Interviewer: The target is an immunity protein from Pseudomonas, with this sequence: MNHIKDIIINESIADVLTALAPISSQPRIDRLYTSYRFEALGTGELWNTYEKLIIDGVLARDERGRATKGPNWKEPDFITQEKYSLTEE

The starting antibody Fv is: VH: EVQLVESGGGLVQPGGSLRLSCAASGFTPRDPYVHWVRQAPGKGLEWVGWIRTQSGSTDYADSVKGRFTISADTSKNTAYLQMNSLRAEDTAVYYCAREKSGRSGFAYWGQGTLVTVSS VL: DIQMTQSPSSLSASVGDRVTITCRASQDIDNDLAWYQQKPGKAPKLLIYSASSLQSGVPSRFSGSGSGTDFTLTISSLQPEDFATYYCQQLFNYPGTFGQGTKVEIK

Predicted complex (target, then binder):
Amino acid sequence: MNHIKDIIINESIADVLTALAPISSQPRIDRLYTSYRFEALGTGELWNTYEKLIIDGVLARDERGRATKGPNWKEPDFITQEKYSLTEE
Amino acid sequence: EVQLVESGGGLVQPGGSLRLSCAASGFTPRDPYVHWVRQAPGKGLEWVGWIRTQSGSTDYADSVKGRFTISADTSKNTAYLQMNSLRAEDTAVYYCAREKSGRSGFAYWGQGTLVTVSS
Amino acid sequence: DIQMTQSPSSLSASVGDRVTITCRASQDIDNDLAWYQQKPGKAPKLLIYSASSLQSGVPSRFSGSGSGTDFTLTISSLQPEDFATYYCQQLFNYPGTFGQGTKVEIK
């Protein structure tokens, strides 16, 4: 995640959550937003977007309540277009 | 500075119920999570659950899921741990804890409250 | 769930010794690891956050290192007040699992 700060700052909350929520815990995602884009957390937009993605079937919850890929899940454009590829690695 | 104070511990019989409080004072951390951590006498630390205070979402350890409920009253800066169907193995000091914003680690702990479940 | 294996379970050392405690996660947890000190009858005290960052007010003889799965807490020169039990905790995923603890005794 060399570009995690830029991803948090530049991409829509919906796209970030679609990419990260299935592989990262809710407190960890909130920690990233408190570091780099606090207004999304402070206004409640982060949580509202998360709930909308669950309602829309982009994300789902497992039996423990953790986020998983939902039936309508699709990889976000910033991933499929390799917007943040580490070519200098 | 955040100060956390747990209260509500005591002696209870197996199958009983008890409600703990975690009152916060001072500066509110940006991190929205309140965690409960417990420690049985002479044993290690066990994470019990968290609540995200503004949304009310929660998560629980398997050992307590279905029996314990975490809630919060943001107007009082207080989180609660409702413990039902208590068992002897729930005997522990219960702490609430919080992270400092953007940091992986509980920077803020209360002093704990003892719950004893004894028949 | 992520298992945290801490070693050793206990150790004895002399004042001035370099002490090393390790923690291994059952999966990659990036740097989402904390180290705590706990003295009898007290709440845990955060020493190291985010694997390697020293918490404010903690003496510089404490340091943390590692990322991924293997983490180390080092006390460069053990002092009498360092008698305590030390815990690691992963905060990458939940349940936020603690290691079983390491009891440090001063000879």

Designer: All structures and outcomes here come from computational prediction, and none is measured.

Interviewer: Numbering each chain sequentially, with H: for heavy, L: for light and no prefix for the target, what do H:R52T and L:D32E do together?

Designer: They score far below the start. In CDR-H2, H:R52 forms a salt bridge with D30, whereas threonine only grazes Q26. In CDR-L1, glutamate retains the bridges that L:D32 makes to R28 and R31. The lost pairing with D30 is the likelier cause, though this trial cannot separate the mutations.

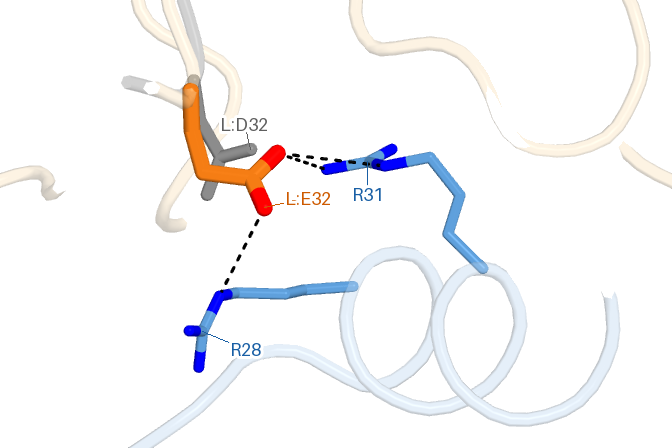
L:D32E beside R28 and R31, with the old side chain gray, the new one orange and target residues blue. Here and below, any dashes link polar atoms that lie close in one sampled model; only those that persist from model to model count as bonds in the text.

Interviewer: What about L:N93M in CDR-L3?

Designer: It ranks better and becomes the best design so far. Asparagine just reaches S25, while methionine brushes I23, S24 and S25. The neighboring L:F92 gains a backbone hydrogen bond to S24, although H:S55 loses contact with W47. The loop may settle more comfortably against the target.

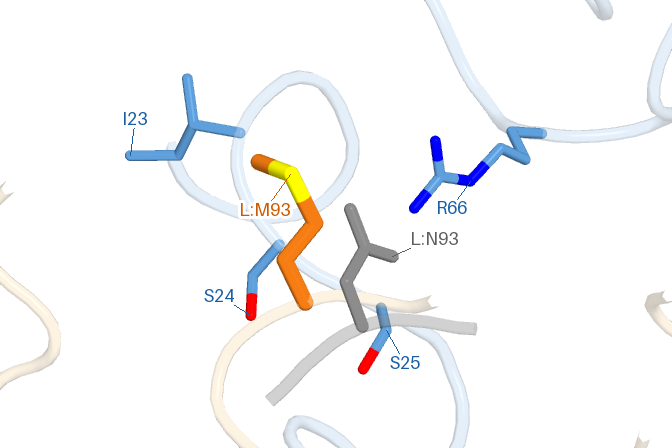
L:N93M with target residues I23, S24, S25 and R66.

Interviewer: How does L:D30Y in CDR-L1 fare?

Designer: Predicted binding is essentially unchanged, so aspartate stays. Its salt bridge to R28 gives way to a faint tyrosine contact. That bridge seems dispensable, perhaps because L:D32 also pairs with R28.

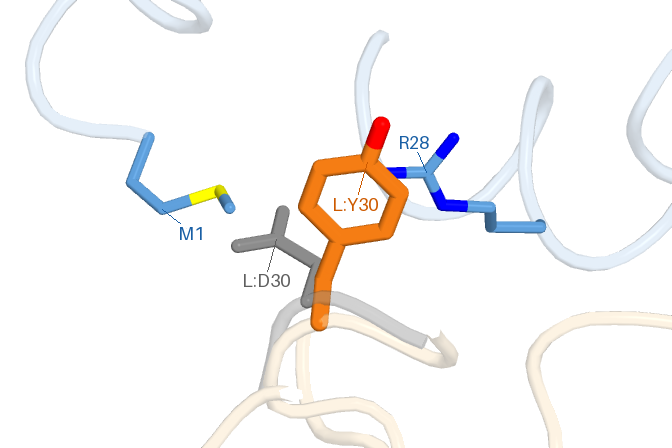
L:D30Y with target residues M1 and R28.

Interviewer: And L:Y94S, in CDR-L3?

Designer: The calculation favors it, and it is carried forward. Tyrosine lies against S25 and P27, with its backbone hydrogen-bonded to R66. Serine rests against R66, and L:F92 gains a hydrogen bond joining its backbone to that of S25. A smaller side chain may let the main chains fit together better.

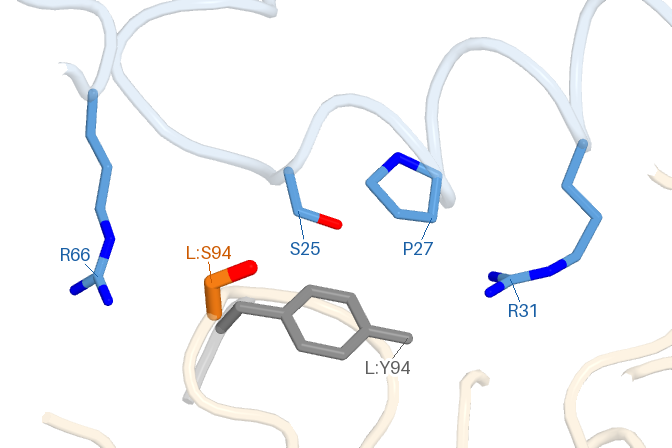
L:Y94S with target residues S25, P27, R31 and R66.

Interviewer: With that serine in place, what does L:D30Y do?

Designer: It ranks about level with the best design so far and is not kept. Tyrosine again gives up the R28 bridge and only skims M1 and R28, while L:F92 gains contact with I23. The position appears to tolerate losing its charge in either setting.

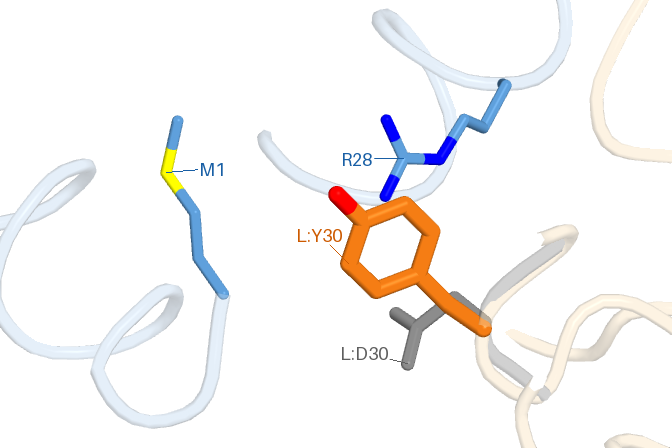
L:D30Y shown near M1 and R28 of the target.

Interviewer: The next trial combines H:Y33D in CDR-H1 with H:E99Y in CDR-H3. What happens?

Designer: Predicted binding is greatly reduced, and both are dropped. H:Y33 lies against Q26, P27 and D30, hydrogen-bonding to D30 and the Q26 backbone, while H:E99 forms a salt bridge with R31. The variant cannot be placed reliably, so its contacts are unknown. Aspartate could repel D30, and tyrosine lacks the charge that complements R31; either might contribute.

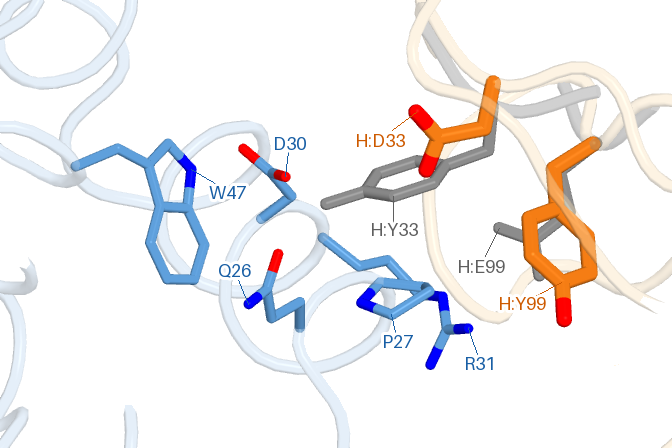
H:Y33D and H:E99Y laid onto the earlier design's pose, with Q26, P27, D30 and R31.

Interviewer: What about H:Y33R with L:S94T?

Designer: This pair ranks far worse and is discarded. The prediction gives no trustworthy arrangement to compare with the tyrosine's contacts at Q26, P27 and D30, or the serine's at R66. Both trials replacing H:Y33 fare poorly, suggesting that its ring and hydroxyl matter, but each includes another mutation.

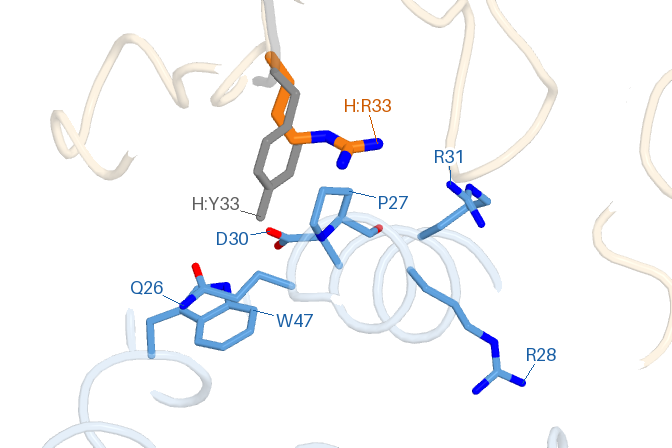
H:Y33R laid onto the earlier design's pose, with Q26, P27, R28, D30 and R31.

Interviewer: How does H:R103F in CDR-H3 compare?

Designer: The predicted effect is about neutral, so arginine remains. Either side chain only grazes R31, which may explain why exchanging a positive charge for an aromatic ring matters so little.

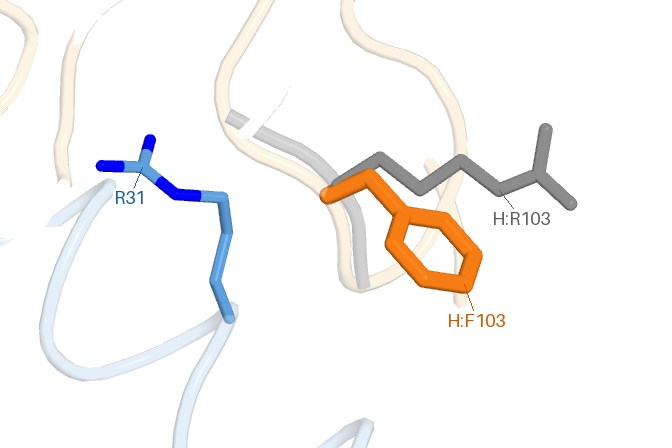
H:R103F with target residue R31.

Interviewer: And H:D59W in CDR-H2 together with H:S101I in CDR-H3?

Designer: They are strongly disfavored by the calculation, and neither is kept. Tryptophan replaces the aspartate's salt bridge to R66 with contacts along R64, G65 and R66 and a hydrogen bond to the R64 backbone. Isoleucine settles against T34, which serine hardly reaches. Elsewhere, H:S55 and H:S57 gain contact with W47, but H:Y60 loses its backbone hydrogen bond to R66 and L:M93 loses its packing against I23. The added surface may not repay the polar losses at R66, though isoleucine could share the blame.

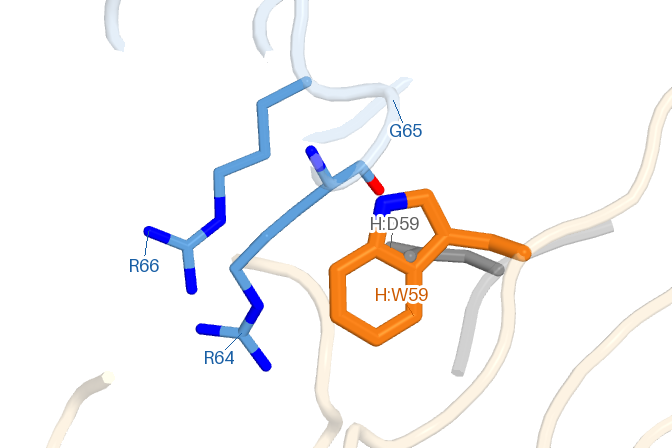
H:D59W with target residues R64, G65 and R66.

Interviewer: What does H:R52F do alone?

Designer: It scores below the best design so far, so arginine stays. Phenylalanine leans against W47 but cannot form the salt bridge to D30, and the H:Y33 hydrogen bond to Q26 shifts off that residue's backbone. As with the earlier threonine, the result suggests that a positive charge facing D30 is valuable.

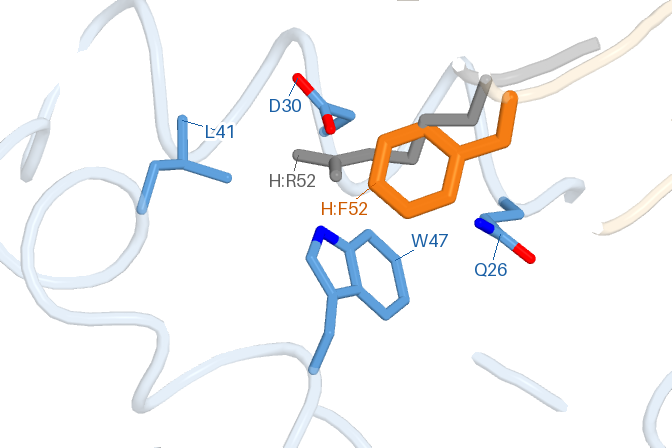
H:R52F with target residues Q26, D30, L41 and W47.

Interviewer: What about L:L91N in CDR-L3?

Designer: The predicted effect is negative, and leucine is retained. Both residues hydrogen-bond to R31 through the backbone, but with asparagine, H:S104 loses its own hydrogen bond to R31. Leucine may help shape the site around that arginine.

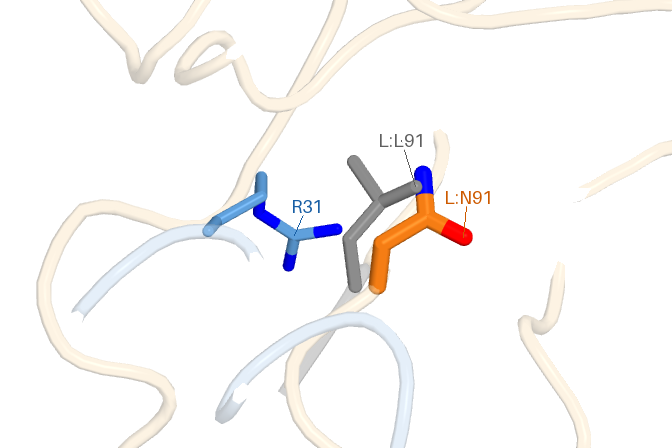
L:L91N with target residue R31.

Interviewer: How do H:S101Q and the reversal L:M93N fare together?

Designer: Predicted binding is improved, and both are carried forward. Glutamine, like serine, only brushes T34, but H:G102 gains a backbone hydrogen bond to S35 and H:E99 now rests against R31. Where methionine lay against I23, L:N93 contacts S24 and hydrogen-bonds to the backbones of I23 and S25. It lacks those bonds in the starting design, so perhaps the neighboring L:S94 changes what suits this position. Neither mutation can take the credit alone.

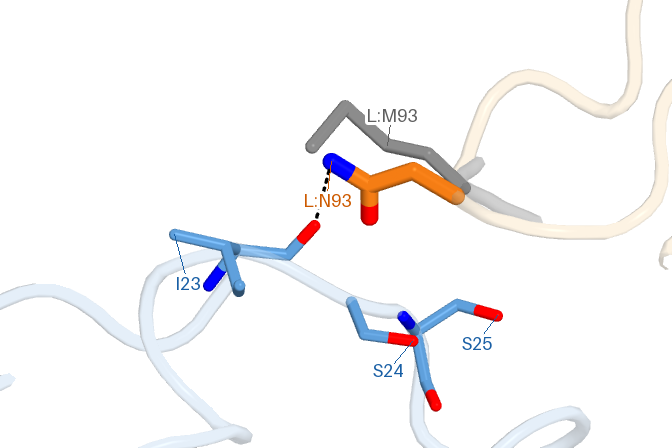
L:M93N with target residues I23, S24 and S25.

Interviewer: What follows from H:S104Y in CDR-H3 plus L:F92W in CDR-L3?

Designer: The variant ranks far worse and is set aside. Tyrosine lies against R31 without the serine's hydrogen bond. Tryptophan keeps the phenylalanine's contact with R28, but loses those with I23 and S24 and the backbone hydrogen bonds to S24 and S25. The salt bridges from L:D30 to R28 and L:D32 to R31 also disappear, as does the L:S94 contact with R66. Extra bulk at either position may disturb a close fit.

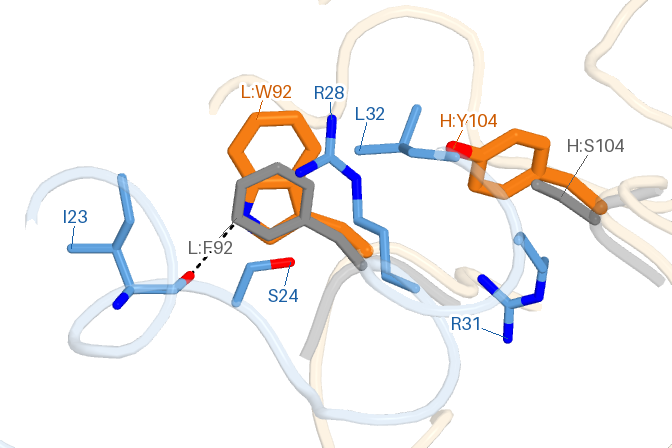
L:F92W and H:S104Y with target residues I23, S24, R28 and R31.

Interviewer: And L:L91H?

Designer: It scores far below the best design so far, so leucine stays. The backbone hydrogen bond to R31 survives, but H:E99 loses its packing against R31, and H:D59 its packing against R66. The H:Y60 hydrogen bond to R66 goes too, and H:K65 comes near the similarly charged R64. Both polar replacements for this leucine disturb heavy-chain contacts, suggesting that it helps position the chains against the target.

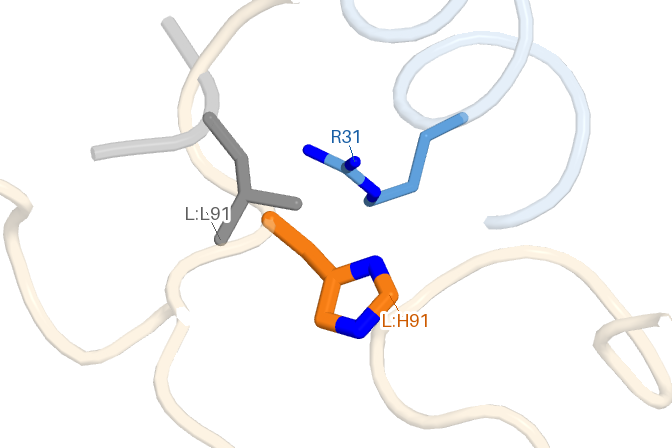
L:L91H with target residue R31.

Interviewer: What does L:P95L in CDR-L3 do?

Designer: The calculation disfavors it, and proline is kept. Both residues scarcely reach R66, but with leucine, L:F92 loses its backbone pairing with S25, and L:N93 its hydrogen bonds to I23 and S25. Proline's rigid ring probably holds the loop in a shape that permits them.

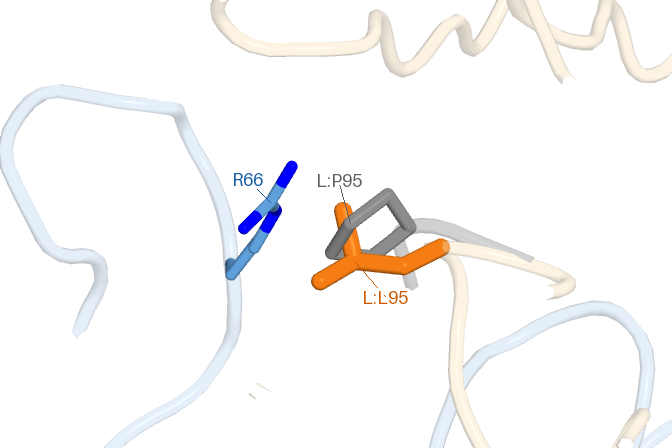
L:P95L with target residue R66.

Interviewer: Which design is best overall?

Designer: The one carrying H:S101Q and L:Y94S, with L:N93 restored. It ranks far better than the start, and its interface is predicted with confidence. Its sequence is: VH: EVQLVESGGGLVQPGGSLRLSCAASGFTPRDPYVHWVRQAPGKGLEWVGWIRTQSGSTDYADSVKGRFTISADTSKNTAYLQMNSLRAEDTAVYYCAREKQGRSGFAYWGQGTLVTVSS VL: DIQMTQSPSSLSASVGDRVTITCRASQDIDNDLAWYQQKPGKAPKLLIYSASSLQSGVPSRFSGSGSGTDFTLTISSLQPEDFATYYCQQLFNSPGTFGQGTKVEIK

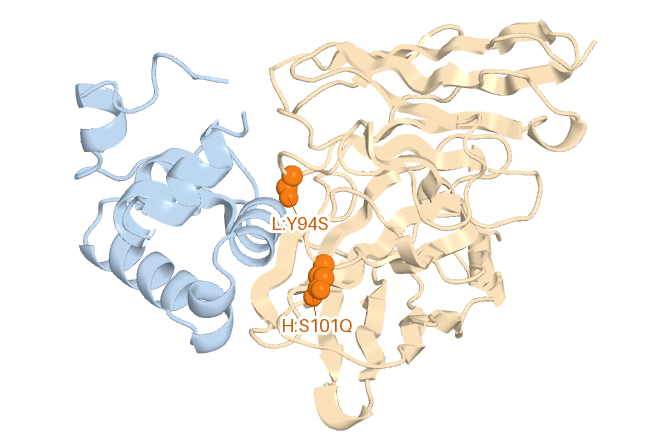
The whole final complex, with the target pale blue, the binder pale orange and side chains that differ from the start as orange spheres.

Interviewer: What does this target want from a binder?

Designer: The predictions favor complementary charges: positive H:R52 facing D30, and acidic residues facing the target's arginines, with H:E99 at R31, L:D32 at R28 and R31, and H:D59 at R66. Of these, only H:R52 is tested alone. The charges at L:D30 and H:R103 appear optional.

They also favor a CDR-L3 that hydrogen-bonds along I23 to S25, with hydrophobic L:L91, a small residue at L:S94 and rigid L:P95. In that setting L:F92 and the amide of L:N93 supply the bonds. Aromatic H:Y33 and H:W50 cover the Q26 and P27 region, although H:W50 is never varied.

The calculations argue against removing the H:R52 charge, making L:L91 polar or giving up L:P95. On the less direct evidence of paired mutations, they also discourage a charge at H:Y33 and bulkier rings at H:D59, H:E99, H:S104 or L:F92.